The target, the antitoxin of a RelE/RelB toxin-antitoxin system from Bacillota: MMSAVLNATDVRKDWGHFIDTVVRVRPQFVKRNRDRFAAVSIEHLRFLLSGYCFKMEYQQEDDGTFTGTLDVFDIAANAPTVEELKRELAKEAVEYANEYMEEFQLYFNAPNRKHHAPYVLNVLIQDDLEGVVGLLDA

The starting design, a minibinder of 64 residues: MKNLKKKEKKIIVYILKKRIRALRELEARLEVNGDENDPEVKYLIEKIQEAIMELRKEISEVKR

The site is largely acidic. The binder's first helix sets Lys17, Arg21 and Arg24 against target glutamates between Glu92 and Glu103, then runs across target Leu106 and Tyr107 to the loop spanning Ala110 to Arg113. Its second helix meets target Asp74 to Ala76. All structures and binding outcomes here are computed, and none has been measured. Each variant is made from, and compared with, the best design so far, and its edits carry forward only if it improves on that design.

How would you characterise the impact of Arg21Trp/Arg64Lys on the bound state?

Prediction: The bound state is destabilised. Binder Trp21 still rests against target Glu99 but cannot keep arginine's salt bridges to Glu102 and Glu103. Binder Lys64 preserves the bridge to target Asp63, so the lost charge at position 21 is the likelier cause.

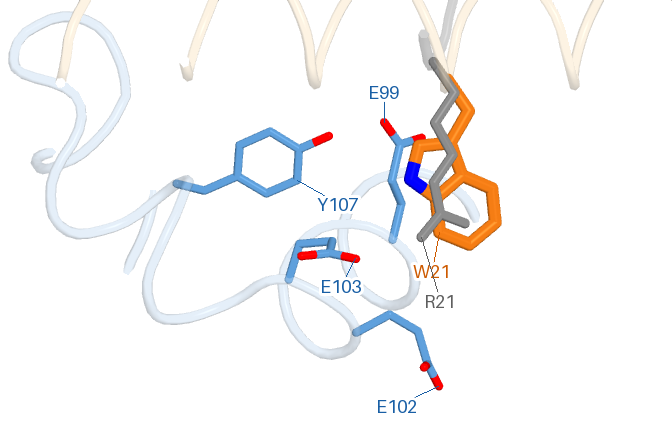
Arg21Trp, with the old side chain in gray, the new in orange, and target Glu99, Glu102, Glu103 and Tyr107 in blue. Here and below, any dashes link polar atoms that lie close in one sampled model; a bond that most other predictions lack is treated as absent in the text.

How is binding affected by Arg24Tyr/Glu31Phe?

Prediction: Very negatively. Binder Arg24 pairs with target Asp74 and Glu99, and binder Glu31 hydrogen-bonds to target Asn112. With aromatic rings in their places, the binder cannot be positioned reliably, perhaps because those polar links are lost.

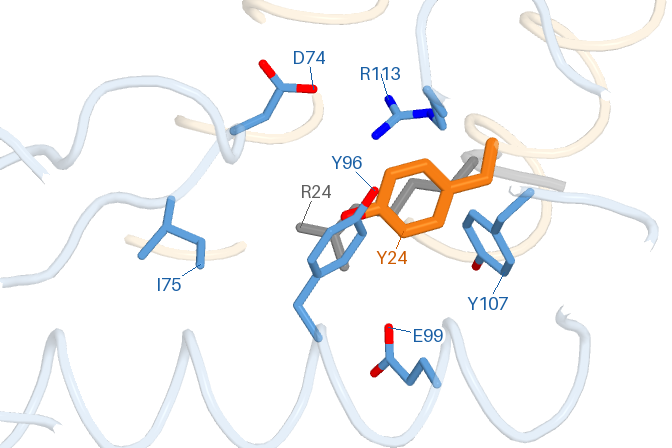
Arg24Tyr among target Asp74, Tyr96, Glu99 and Arg113.

Does Arg24His/Glu31Asn improve recognition of the target?

Prediction: No, recognition worsens greatly. Binder His24 offers target Glu99 a hydrogen bond in place of a salt bridge and no longer reaches Asp74. Binder Asn31 still bonds to target Asn112 but loses its backbone and Pro111. The shorter side chains seem to fall short, though their effects cannot be separated.

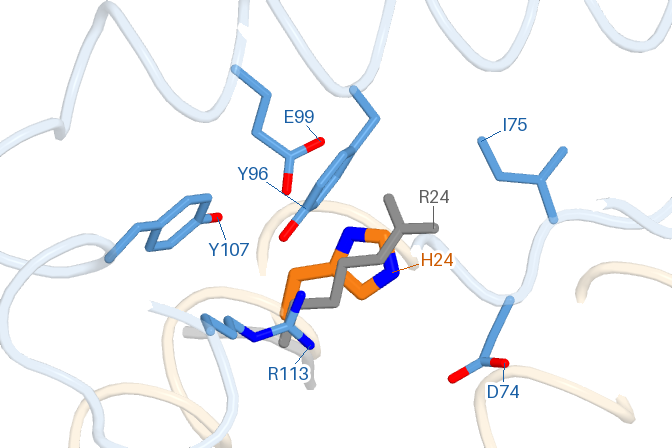
Arg24His with target Asp74, Tyr96, Glu99 and Tyr107.

In what direction, if any, would Glu27Asp/Ala28Gly move binding?

Prediction: Sharply downward. Binder Asp27 keeps the salt bridge to target Arg113. Binder Ala28 nestles against target Leu106 and Tyr107, whereas glycine only grazes Leu106 and Ala110. Removing that methyl group plausibly costs both hydrophobic contact and helix stability.

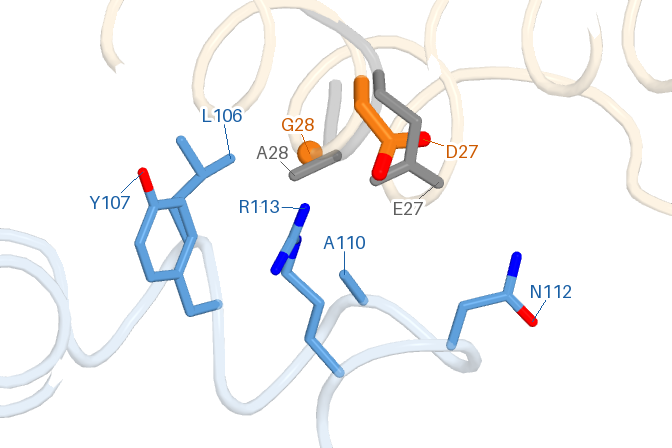
Ala28Gly and Glu27Asp beside target Leu106, Tyr107, Ala110 and Arg113.

Is Arg21Glu/Glu27Phe/Arg56Lys likely to strengthen binding?

Prediction: No, it probably weakens it a great deal. No dependable arrangement emerges, so we reason from the old contacts. Binder Glu21 would face target Glu102 and Glu103 with a like charge, binder Phe27 cannot form the salt bridge to target Arg113, and binder Lys56 may miss arginine's hydrogen bonds to the target backbone.

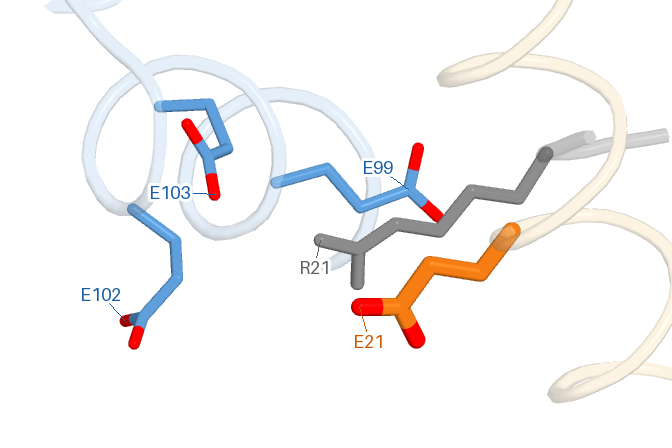
Arg21Glu with target Glu99, Glu102 and Glu103.

Should we expect Arg21His/Val32Thr/Arg56Ser to leave binding intact, or change it?

Prediction: Change it, for the worse. Binder His21 hydrogen-bonds to target Glu103, but the salt bridges are gone. Binder Thr32 merely brushes target Asn109 and Ala110, where valine sits snugly, and binder Ser56 keeps target Ala76 while releasing Asp74 and Ile75. New contacts from binder Ile52 and Met53 apparently do not compensate.

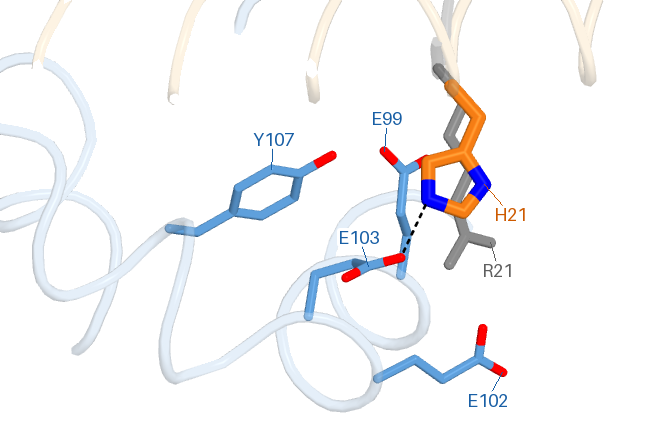
Arg21His near target Glu99, Glu102, Glu103 and Tyr107.

What does Glu36Val/Arg64Lys do to the bound state?

Prediction: The bound state is stabilised. In the binder's loop, Glu36 has no lasting contact, whereas valine lies against target Pro111, whose nonpolar ring plausibly suits it. Binder Lys64 retains the bridge to target Asp63. Elsewhere, binder Arg56 gains a salt bridge to target Glu92, while binder Arg21 loses its bridge to target Glu103 and binder Arg24 its bonds to target Asp74. Both edits carry forward.

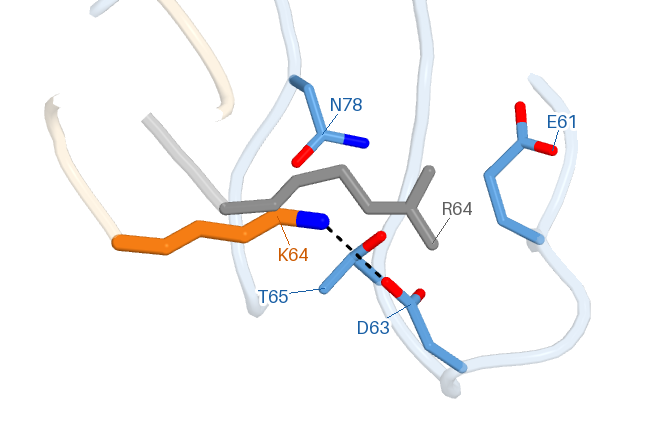
Arg64Lys with target Glu61, Asp63, Thr65 and Asn78.

How does binding respond to Arg21Lys/Arg24Lys/Lys64His?

Prediction: Negatively. Binder Lys21 and Lys24 keep the salt bridges to target Glu102 and Glu99 respectively, but position 24 loses its contact with target Arg113. Binder His64 trades the bridge to target Asp63 for a hydrogen bond to Asn78. Either loss could matter.

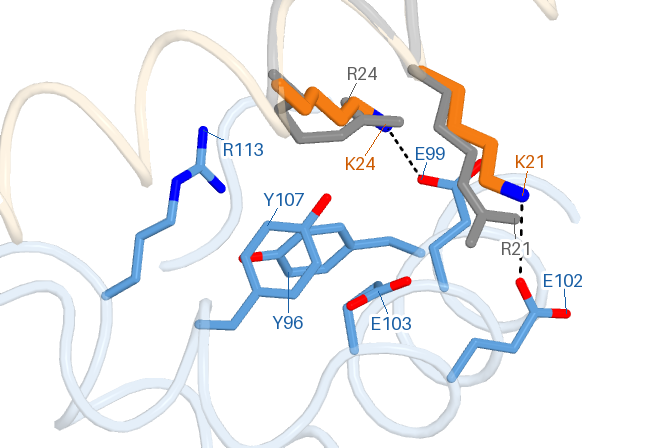
Arg24Lys and Arg21Lys among target Tyr96, Glu99, Glu102 and Arg113.

Does Arg24Glu/Arg56Lys/Lys63Glu confer improved recognition?

Prediction: No, recognition is far worse. Binder Arg24, Arg56 and Lys63 pair with target Glu99, Glu92 and Glu88 respectively. The variant has no trustworthy placement, and the charge reversals at 24 and 63 presumably turn attraction into repulsion.

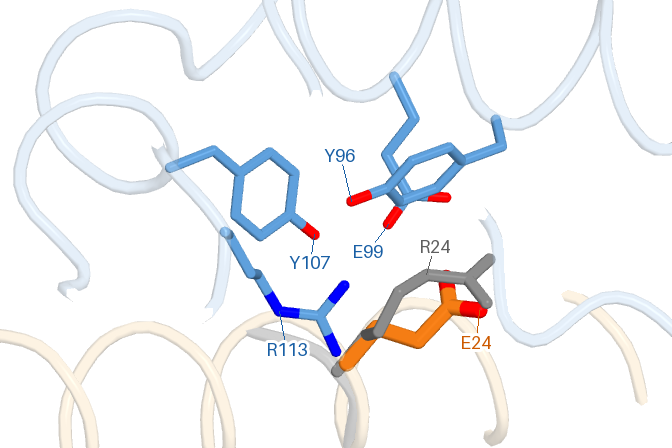
Arg24Glu, laid onto the earlier design's pose, with target Tyr96, Glu99, Tyr107 and Arg113.

Which way, if any, would Glu31Gln/Val41Ile/Arg56Phe move binding?

Prediction: Upward. Binder Phe56 gives up the salt bridge to target Glu92 and lies against Ile75, Ala76 and Glu92, a partly nonpolar surface that may suit a ring. Binder Gln31 keeps the hydrogen bond to the backbone of target Asn112 and adds contact with Pro111. Binder position 41 stays clear of the target, and binder Arg24 regains target Asp74. No single edit can claim the gain, and all three carry forward.

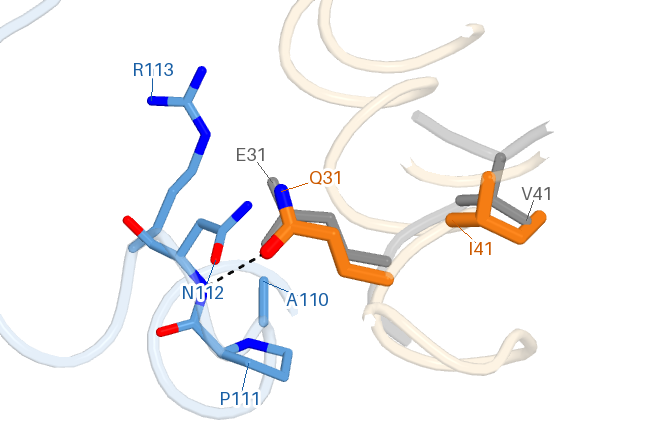
Glu31Gln and Val41Ile with target Ala110, Pro111, Asn112 and Arg113.

How would you describe the effect of Arg21Val/Arg24Pro/Val32Ile on the bound state?

Prediction: It is severely destabilised. The binder loses the arginines that engage target Glu102, Asp74 and Glu99, and proline probably disrupts its first helix. The modelled complex is too uncertain to show how binder Ile32 fits against target Asn109 and Ala110.

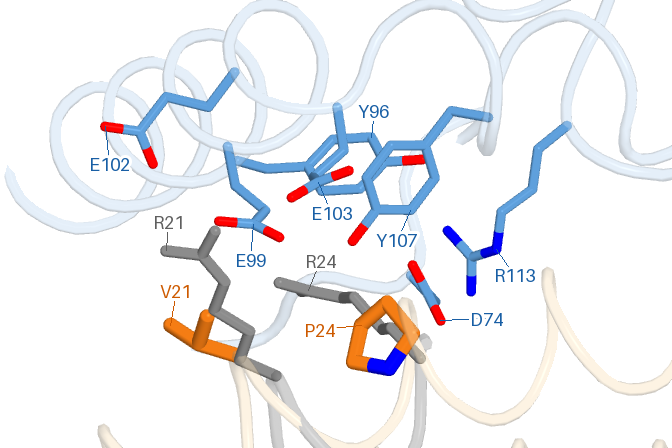
Arg24Pro and Arg21Val with target Asp74, Tyr96, Glu99 and Glu102.

How is binding affected by Arg21Lys/Gln49His/Ser60Gly?

Prediction: It isn't, really. Binder Lys21 reproduces arginine's contacts with target Glu99 and Glu102, suggesting that either positive side chain serves. Binder His49 loses glutamine's hydrogen bond to target Asp74, and binder Gly60 loosens the contact with target Asn78, at little apparent cost. The best design so far stands.

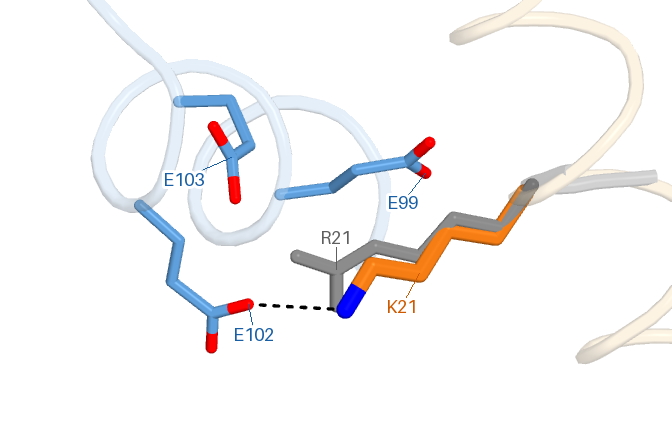
Arg21Lys beside target Glu99, Glu102 and Glu103.

Does Gln31Ser/Ile45Val/Lys63Gln improve recognition of the target?

Prediction: No; recognition is essentially unaffected. Binder Ser31 loses the backbone bond but still hydrogen-bonds to target Asn112 and touches Pro111, while binder position 45 remains marginal. Binder Gln63 drops the salt bridge to target Glu88, a loss perhaps offset by a new one between binder Arg21 and target Glu103.

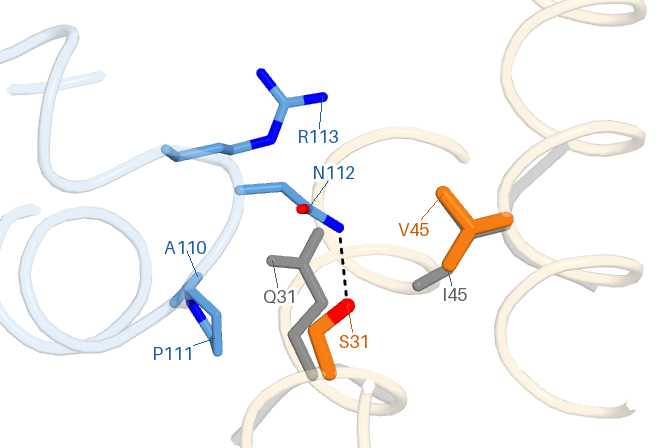
Gln31Ser and Ile45Val with target Ala110, Pro111, Asn112 and Arg113.

In what direction, if any, would Glu27Lys/Ala28Lys move binding?

Prediction: Steeply downward. The binder finds no convincing position, but the old contacts suggest why. Binder Glu27 pairs with target Arg113, which lysine would repel, and the space binder Ala28 fills against target Leu106 and Tyr107 probably cannot take a long, charged chain.

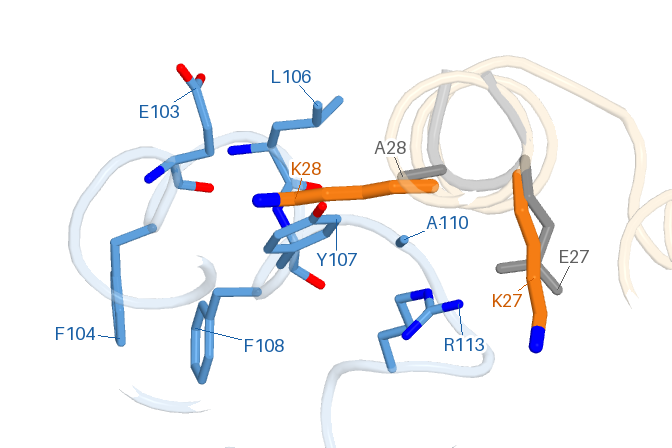
Ala28Lys and Glu27Lys, laid onto the earlier design's pose, with target Leu106, Tyr107 and Arg113.

Is Gln49Arg/Lys64His likely to strengthen binding?

Prediction: No, it probably weakens it. Binder Arg49 abandons the hydrogen bond to target Asp74 and ends up near target Arg113, a like charge. Binder His64 loses the bridge to target Asp63, and binder Met53 comes away from target Asp74 and Ile75. Even on an acidic site, an added positive charge can meet an unfavorable neighbour.

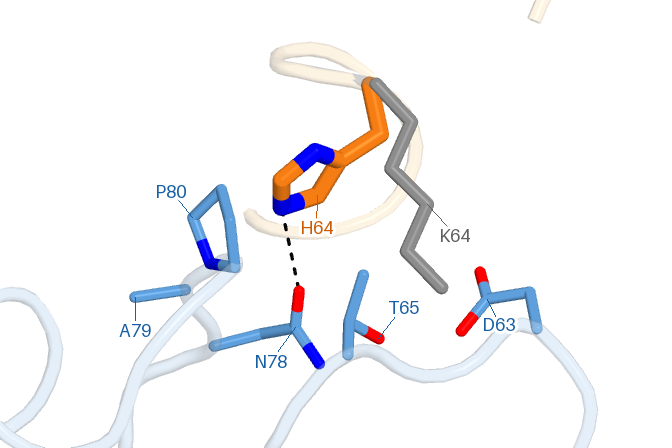
Lys64His with target Asp63, Thr65 and Asn78.

Should we expect Gln49Asn/Ser60Gly to leave binding intact, or change it?

Prediction: Leave it about intact. The shorter binder Asn49 no longer holds target Asp74, binder Gly60 only skims target Asn78, and binder Met53 again loses its contacts. These interactions seem dispensable, which points to the charge changes as the trouble in the previous variant.

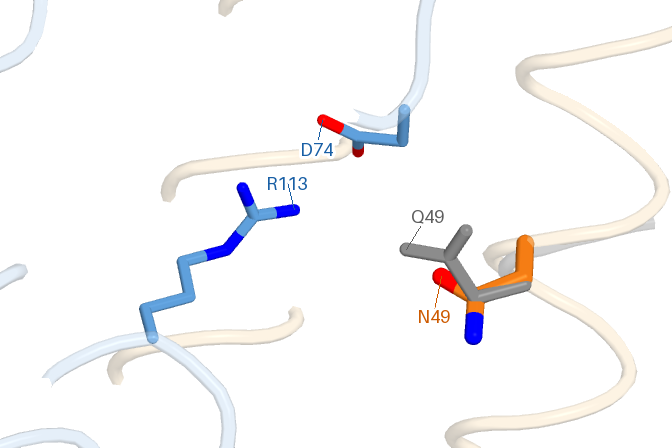
Gln49Asn with target Asp74 and Arg113.

What is the impact of Lys17Ala/Ile52Thr/Lys63Arg on the bound state?

Prediction: It is strongly destabilised. Binder Ala17 cannot make lysine's salt bridges to target Glu92 and Glu95. Binder Arg63 keeps the bridge to target Glu88, and binder position 52 hardly meets target Asp74 before or after. Losing Lys17 is thus the likeliest cause, though binder Arg24 and Gln49 also shed contacts.

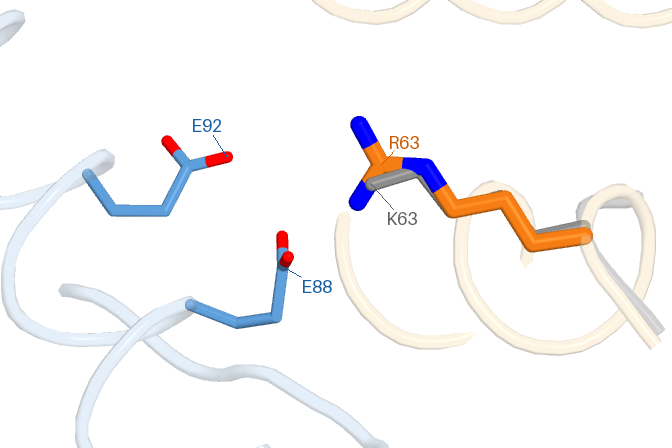
Lys63Arg with target Glu88 and Glu92.

How is binding affected by Glu25Leu/Arg29Glu/Gln31Glu?

Prediction: Hardly at all. Binder Leu25 removes a like charge beside target Glu103 and shifts its packing from Leu106 to Glu103 and Tyr107. Binder Glu29 still leans on target Leu106, and binder Glu31 keeps glutamine's contacts. The contacts do not explain why relieving the repulsion brings no net gain.

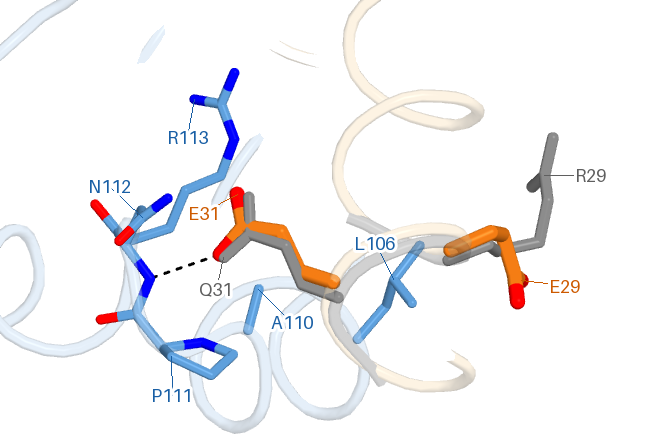
Gln31Glu and Arg29Glu with target Leu106, Ala110, Pro111 and Asn112.

The best design overall carries Glu31Gln/Glu36Val/Val41Ile/Arg56Phe/Arg64Lys. Its interface is confidently modelled, and it is predicted to bind far better than the start.

Its sequence: MKNLKKKEKKIIVYILKKRIRALRELEARLQVNGDVNDPEIKYLIEKIQEAIMELFKEISEVKK

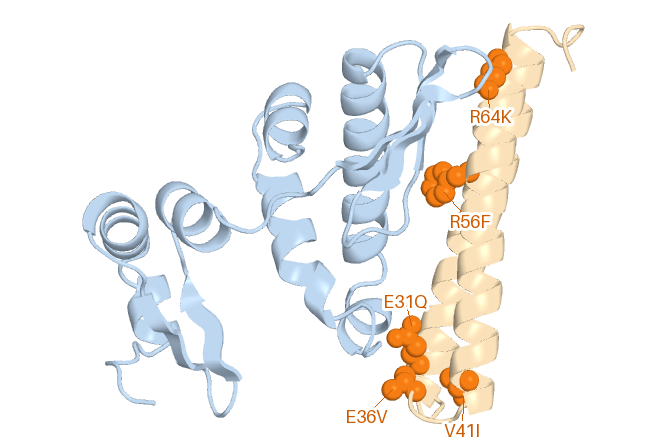
The whole final complex, with the target pale blue, the binder pale orange and side chains that differ from the start as orange spheres.

What, then, does this target want? Since the edits come in groups, each lesson is an inference. The predictions favor a first helix with positive side chains facing the target's glutamates: lysine at 17, arginine or lysine at 21, and arginine at 24. Further along, they favor an acid at 27 for target Arg113, alanine at 28 against target Leu106 and Tyr107, and a hydrogen-bonding residue such as glutamine or glutamate at 31 for target Asn112.

Around that core, the favored design adds valine at 36 against target Pro111 and phenylalanine at 56 against target Ile75 and Ala76, and keeps a positive residue at 64 for target Asp63. Binder positions 25, 29 and 60 appear more forgiving. The predictions discourage removing the charge at 17, 21 or 24, reversing it at 21, 24 or 27, putting glycine or lysine at 28 or proline within the first helix, and bringing new positive charge close to target Arg113.